# A nanobody against a putative Ichthyocystis secretion chaperone

The target, a putative type III secretion system chaperone from Ichthyocystis (possibly one domain of it): MDDVVVQWFEEEKRQLDELSASVELTDDAVEVLYSIALNFWENKQFQKAADTYALVFMARPHNPKYLDAMARCRYDMGDYEKAVVLYSYAGTSGGDPATFLLRAAQCYLMMGHVDRAYSMIKYVVEGAKVDPSFVPKDVLPQAIAILKLLDVEREKLLSAKNKSSSAGIKKDRKK

The starting nanobody: DVQLVESGGGLVQPGGSLRLSCAASESLDDLPYMAWYRQGPGEQRELVAVIAIFSFAKYADSVKGRFTISRDNAKNMVYLLMSNLRPEDTAVYYCNRGFLRPWGQGTQVTVSS

A model of the two together, with the target as the first chain:
């Protein structure tokens, strides 16, 4: 699953590198395309927005602003697998790693991958303890709130498992 | 505790290549970021490369085009392939969970003619 979506992303980049070598758009022209895609997105025409964002990505494949917008469009379409790949790439392409790790974690939550989401959110919270500047001020409270909810859910699952299992199974708390 | 063990350093001539290895004691699937840092004599530790899930990578400007970070989740390994090495690449290289503690002992790379 993840390999197929990563292959989709890498193939998109490869095809576009070939096309962009023959036509180079100015920054202003790319911003116009971005505005068009954003208008489609705001009007809930998500497929048209996604198609237009693909052109923006072709022109500027490393821009975290455009990657974020494209990922949010995929998220709103319910395409969480592609959204998480785009958020991960944005975080390594000059975007804020903590913000995009949080958004990737939210995608994993929507897909039911609770343990992956937990690991990502915990990384963000731990990172803030090591270096407060790692995590933006508006991101940290969200990460802490999600982590608390996930801790409660894990405790509920462990308690339910204890009740249905043999006596003597020790609870495993992650805090 | 996560244990990270660096290896592969050594003495190399300018223009040469080395591959550094980092063995992790826990699954890389649970580590959103892995990174290589380096510290030269009397210098602060600096980020060299970082690798995220799906193997997306970011590099310091000074090593772009010469170094490649990679991960092999099946082997719990992270690599730094260093090509076209220069004397200014001389440093102790550290593998890390993207700045999270603890730091290991590192592996020395010396580039000298």
């Amino acid at each position: 699953m993840d390999d197929v979506v990563v292959q989709w992303f890498e193939e998109e980049k490869r095809q576009l590198d070939e096309l962009s070598a023959s036509v180079e758009l100015t920054d202003d022209a790319v911003e116009v395309l971005y505005s068009i895609a954003l208008n489609f997105w705001e009007n809930k025409q998500f497929q048209k927005a996604a198609d237009t964002y693909a052109l923006v990505f072709m022109a500027r494949p490393h821009n975290p602003k455009y990657l974020d917008a494209m990922a949010r469009c995929r998220y709103d379409m319910g395409d969480y697998e592609k959204a998480v790949v785009l958020y991960s790439y944005a975080g390594t392409s000059g975007g804020d790693p903590a913000t995009f790790l949080l958004r990737a974690a939210q995608c994993y939550l929507m897909m039911g991958h609770v343990d992956r989401a937990y690991s990502m959110i915990k990384y963000v919270v731990e990172g803030a303890k090591v270096d407060p500047s790692f995590v933006p001020k508006d991101v940290l409270p969200q990460a802490i709130a999600i982590l608390k909810l996930l801790d409660v859910e894990r405790e509920k699952l462990l308690s339910a498992k204890n009740k249905s299992s043999s006596a003597g199974i020790k609870k495993d708390r992650k805090k | 505790d996560v244990q990270l063990v660096e290896s592969g350093g050594g003495l190399v001539q300018p223009g040469g290549s080395l591959r550094l290895s980092c063995a992790a004691s826990e699954s890389l699937d649970d580590l959103p970021y892995m990174a290589w840092y380096r510290q030269g004599p009397g210098e602060q530790r600096e980020l060299v490369a970082v690798i995220a899930i799906f193997s997306f990578a970011k590099y310091a400007d000074s090593v772009k085009g010469r170094f490649t970070i990679s991960r092999d989740n099946a082997k719990n390994m992270v690599y730094l392939l260093m090509s076209n090495l220069r004397p200014e690449d001389t440093a102790v290289y550290y593998c890390n969970r993207g700045f999270l503690r603890p730091w290991g002992q590192g592996t020395q790379v010396t580039v000298s003619s």

The site was largely helical. The binder's CDR2 lay against target V84 to T92, CDR1 met target P97, L101 and Y123, and CDR3 reached target Y123, G127 and F134. Numbering is sequential along each chain, with no antibody scheme.

All structures and binding effects here were computed, not measured. Each round mutated the reference, meaning the best design so far, and was compared with it.

## CDR1 and its neighbouring loops

Round 1 combined Y33L, F54G and G98E and was expected to give a much weaker binder. Binder Y33 had packed against target P97, L101 and Y123, and binder F54 against a patch including V6, V84 and V85, while binder G98 only grazed target Y123. No reliable pose emerged. Losing two rings plausibly removed too much nonpolar surface.

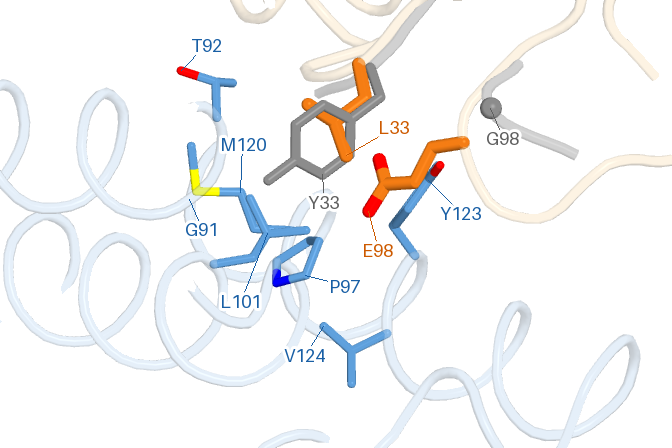
Y33L and G98E on the earlier pose near target P97, L101 and Y123, with old side chains gray, new ones orange and target residues blue. Dashes in these pictures mark polar contacts in a single prediction; the discussion ignores those that don't recur across predictions.

Round 2, D30Y with Y33L, also predicted a much weaker binder, with no dependable pose. Binder D30 had only brushed target S119, so suspicion fell on the smaller side chain at 33, though it was not tested alone.

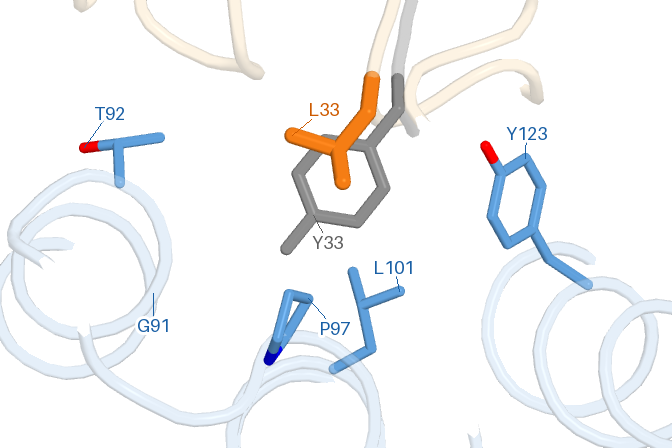
Y33L beside target P97, L101 and Y123.

With Y33M and F56V, round 3 was expected to yield a far weaker binder. Binder F56 had covered target F9, V85, S88, Y89 and T92. The variant could not be placed confidently, perhaps because neither flexible methionine nor short valine reproduces a ring's broad face. The starting design remained the reference.

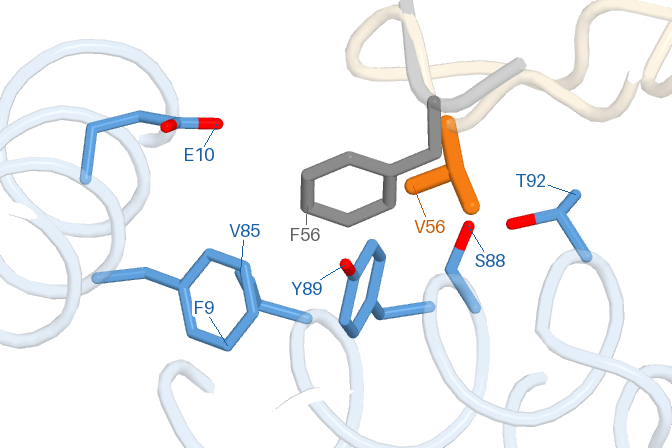
F56V on the earlier pose, near target F9, V85 and Y89.

## The CDR2 patch and the surface around target Y123

Round 4 introduced I53F and F54L, and a stronger binder was expected. Binder I53 had touched target S88 and M120; phenylalanine also reached L101 and A104, and a backbone hydrogen bond to S88 appeared. Binder L54 kept the old contacts with target D2, V6, V84 and V85, giving up S88. The ring seemed better used at 53, where it could fill space between helices. Both mutations entered the reference.

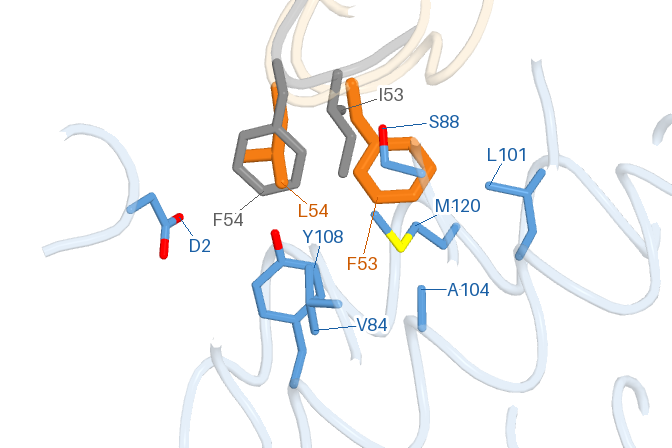
I53F and F54L among target V84, S88, L101, A104 and M120.

Y33L and L100F, in round 5, made for a much weaker predicted binder. Binder L33 retained target Y123 but lost P97 and L101. Binder F100 kept target Y123 and G127 but lost F134, and binder F53 gained target V84. The shrunken footprint at 33 fitted the earlier setbacks there.

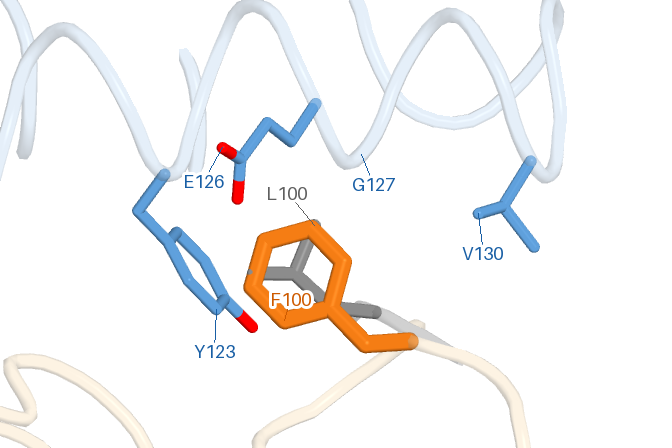
L100F near target Y123, G127 and V130, with the old binder laid onto the new pose.

Round 6 tried F53I and F99R; the expectation was a far weaker binder. No credible pose remained. Isoleucine probably surrendered the ring's reach at 53, while arginine put a charge where binder F99 had met nonpolar target P97 and F134.

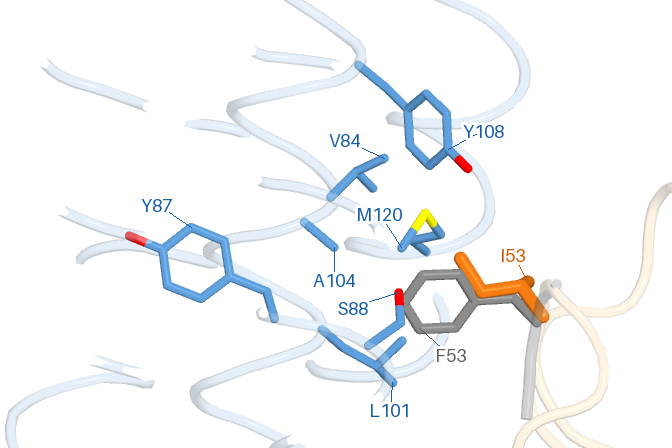
F53I near target S88, L101, A104 and M120.

A much weaker binder was also expected from round 7, L54I with G98Q. Binder I54 held target V6 and V84 and gained S88, but lost D2 and V85. The backbone of binder Q98 hydrogen-bonded to target Y123, while binder R97 lost its own bond to that tyrosine and its salt bridge to target E126. Binder Y33 also left target Y123. These losses apparently outweighed the gains.

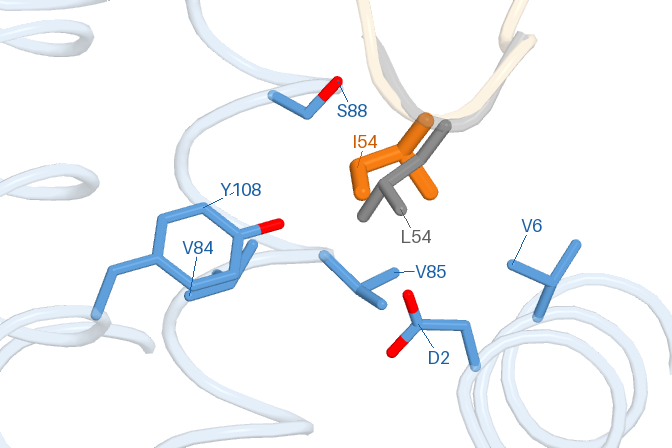
L54I beside target V6, V84, V85 and S88.

## Packing beneath the three loops

Round 8 brought P32Y, L54W and F56Q, giving a design expected to be a far weaker binder. Binder P32 had nestled against target L101, M120 and Y123. Bulky rings at 32 and 54 may have crowded the interface, and polar glutamine may have suited target F9, V85 and Y89 poorly, but no trustworthy pose was available to check.

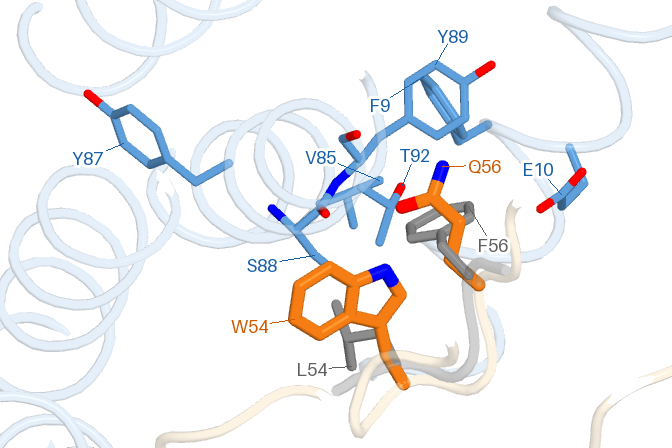
L54W and F56Q on the earlier pose, near target F9, V85 and Y89.

In round 9, F53L plus F56L was expected to be a much weaker binder, and its position was unresolved. Both sites stayed hydrophobic, suggesting that at least one needed the size or flatness of phenylalanine.

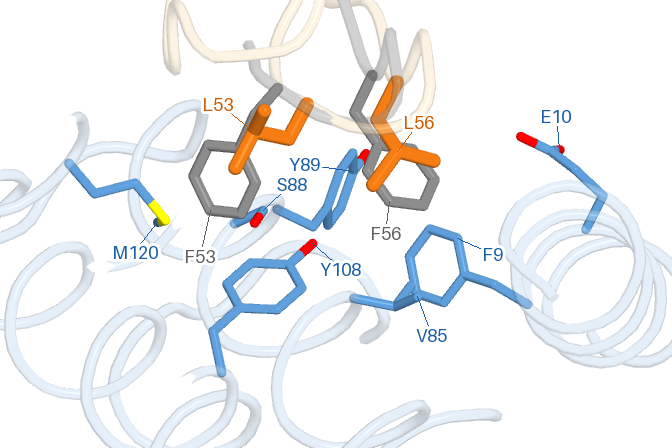
F53L and F56L near target F9, V85, Y89 and M120.

P32D and K58Y followed in round 10, with a far weaker binder predicted. Aspartate brought charge to proline's largely nonpolar niche, and tyrosine replaced a lysine resting on target T92. Without a reliable pose, either could have been responsible.

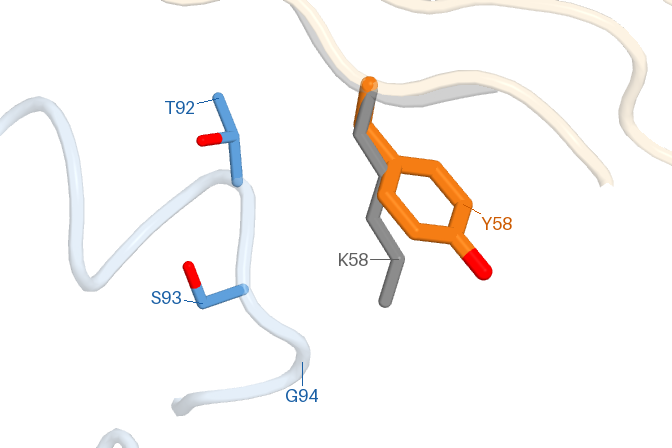
K58Y on the earlier pose, beside target T92, S93 and G94.

Round 11 paired A52V with F99V, for another design expected to be a much weaker binder. Binder A52 had barely reached target S88 and T92, and binder F99 had leaned on target P97 and F134. Branching near the backbone may have disturbed either loop, but no convincing pose emerged.

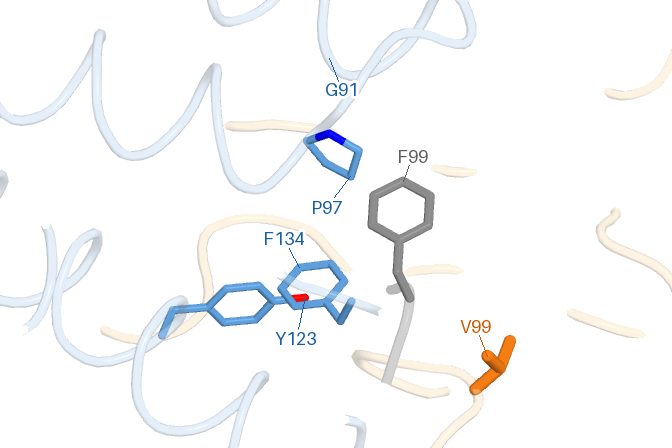
F99V on the earlier pose, near target P97, Y123 and F134.

For round 12, L54V, F56W and R101K, the forecast was a far weaker binder, again without a secure pose. Valine shortened the reach toward target V84 and V85, tryptophan needed more room at 56, and lysine replaced an arginine touching target V130. Their effects could not be separated, and the round 4 design stayed the reference.

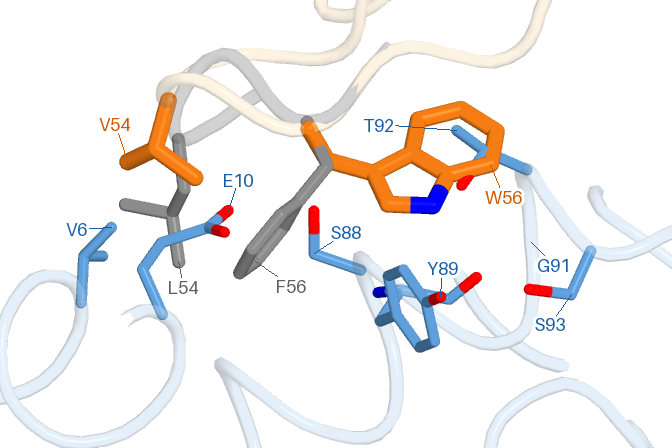
L54V and F56W on the earlier pose, near target V6, S88 and Y89.

## Target S88 and the CDR3 edge

Round 13 made A52N, A57T and L100F and was expected to produce a stronger binder. Where alanine had scarcely touched, binder N52 hydrogen-bonded to the side chain and backbone of target S88 and packed against T92. Binder F100 added target V130 to leucine's contacts, while position 57 made no lasting contact before or after. Binder F53 exchanged target A104 for V84 and Y108. The short amide looked well matched to serine, though no mutation was isolated. All three were carried forward, and L100F's presence here pointed toward Y33L as the problem in round 5.

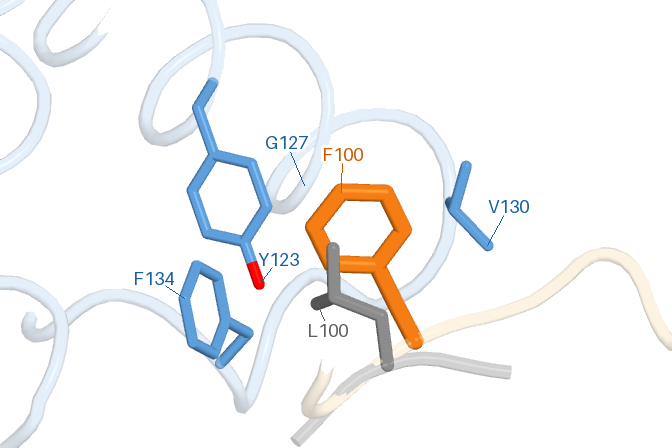
L100F against target Y123, G127, V130 and F134.

G98P and F99P, in round 14, yielded a stronger predicted binder. The backbone of binder P98 took over from binder R97 in hydrogen-bonding to target Y123. Binder P99 left target P97 but packed on G127, D131 and F134, while binder F100 lost F134. Glutamine at 98 had formed a similar bond in an unsuccessful variant, so the benefit may have come from the prolines stiffening the loop. This became the reference.

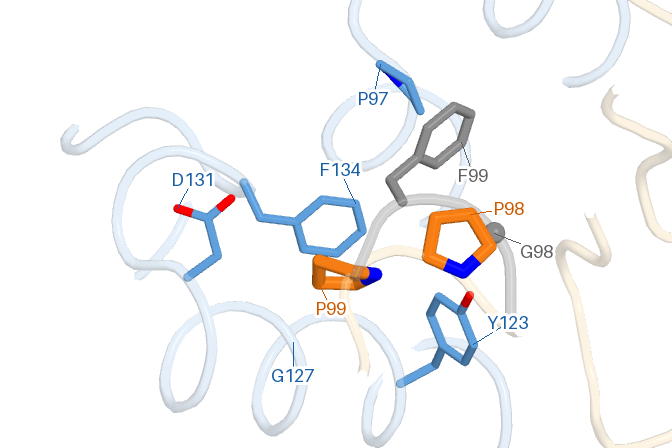
G98P and F99P near target Y123, G127, D131 and F134.

## Polar contacts and the CDR2 core

Round 15 tested D30T and N52R, and a much weaker binder was expected. Binder D30's hydrogen bond to target S119 became simple packing. Binder R52 kept the bond to the backbone of target S88 and touched G91 and T92, but lost the serine's side chain. Nearby binder contacts shifted, with F53 leaving target Y108 and F56 leaving target T92. Arginine was perhaps too long here.

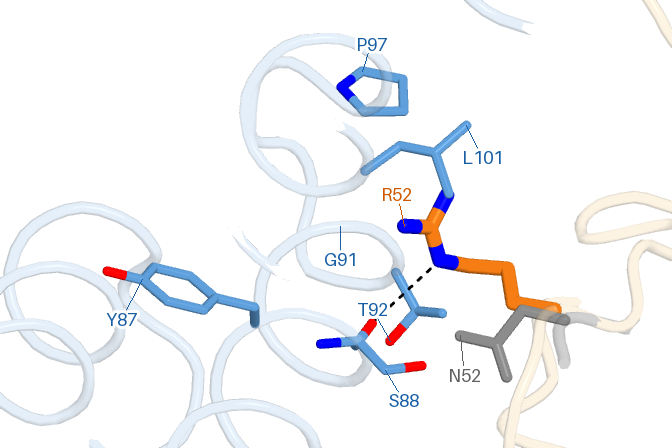
N52R near target S88, G91 and T92, with the old binder laid onto the new pose.

Restoring the starting residues through F53I and L54F, round 16 was expected to give a far weaker binder. Binder F53 had spanned target V84, S88, L101, Y108 and M120, whereas isoleucine only skimmed R116 and M120. Binder F54 lost target V85, and binder F56 lost target T92. As in round 4, the ring appeared more useful at 53.

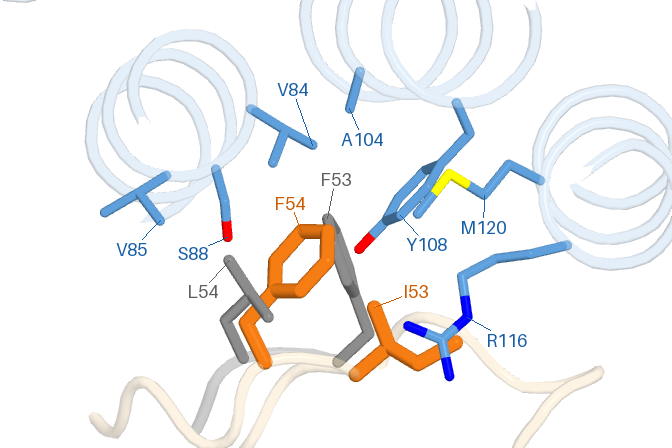
F53I and L54F near target V84, V85, R116 and M120.

Round 17 combined P32R and F53L; the prediction was a much weaker binder with no settled pose. A long, charged residue replaced proline beside target L101 and M120, while position 53 lost its ring. Both changes plausibly spoiled packing on that shared surface.

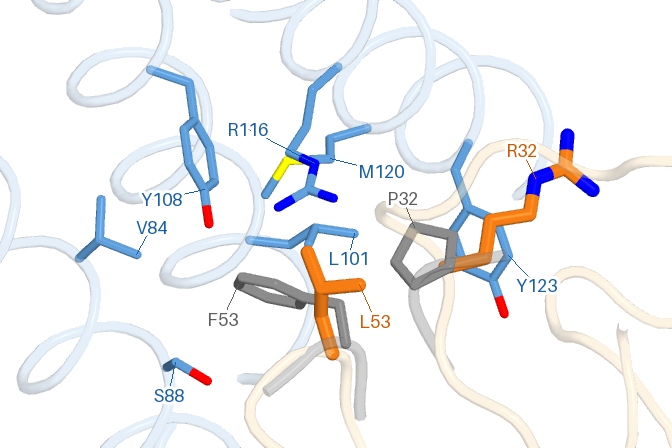
P32R and F53L on the earlier pose, near target L101, M120 and Y123.

With N52S, F53W and P98A, round 18 was expected to give a weaker binder. Binder S52 bonded to target S88 but no longer to its backbone. Binder W53 hydrogen-bonded to target Y108 and gained A104 while losing V84, and binder A98 kept the backbone bond to target Y123. CDR1 shifted: binder P32 left target M120, and binder Y33 traded target Y123 and a bond to P97 for G91 and T92. Keeping a ring at 53 may have limited the damage.

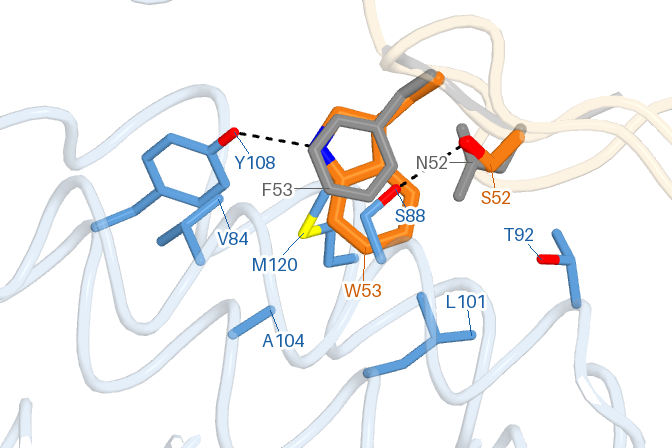
N52S and F53W near target S88, L101 and Y108, with the old binder laid onto the new pose.

## The whole interface

The round 14 design was the best overall, carrying A52N, I53F, F54L, A57T, G98P, F99P and L100F. Its modelled interface was confident, and it was expected to be a much stronger binder than the start.

Its sequence: DVQLVESGGGLVQPGGSLRLSCAASESLDDLPYMAWYRQGPGEQRELVAVINFLSFTKYADSVKGRFTISRDNAKNMVYLLMSNLRPEDTAVYYCNRPPFRPWGQGTQVTVSS

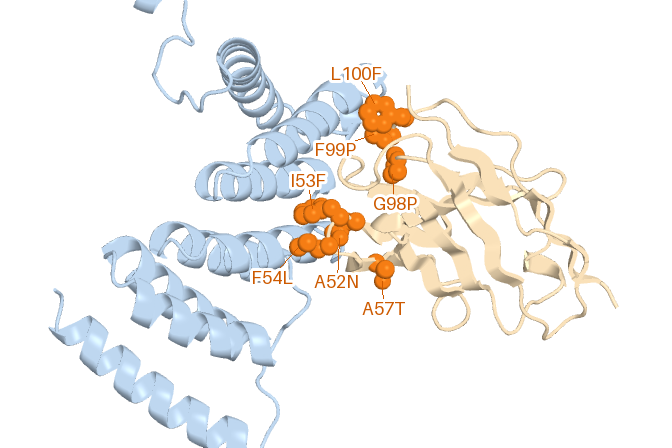
The final complex, with the target pale blue, the binder pale orange and side chains differing from the start as orange spheres.

The predictions favored a binder with an aromatic core: Y33 on target P97, L101 and Y123, F53 between target S88, L101, Y108 and M120, and F56 on target V85 and Y89. Around it, they favored compact binder P32 against target M120 and Y123, and binder L54 against target V84 and V85. Short polar side chains suited the target's serines, with binder N52 at S88 and D30 at S119. In CDR3, P98, P99 and F100 fitted the stretch from target Y123 to F134.

Because mutations always came in groups, these preferences are inferences. The predictions argued against aliphatic replacements at binder 33, 53 or 56, charge at 32 or 99, arginine at 52, and bulky rings or valine or isoleucine at 54.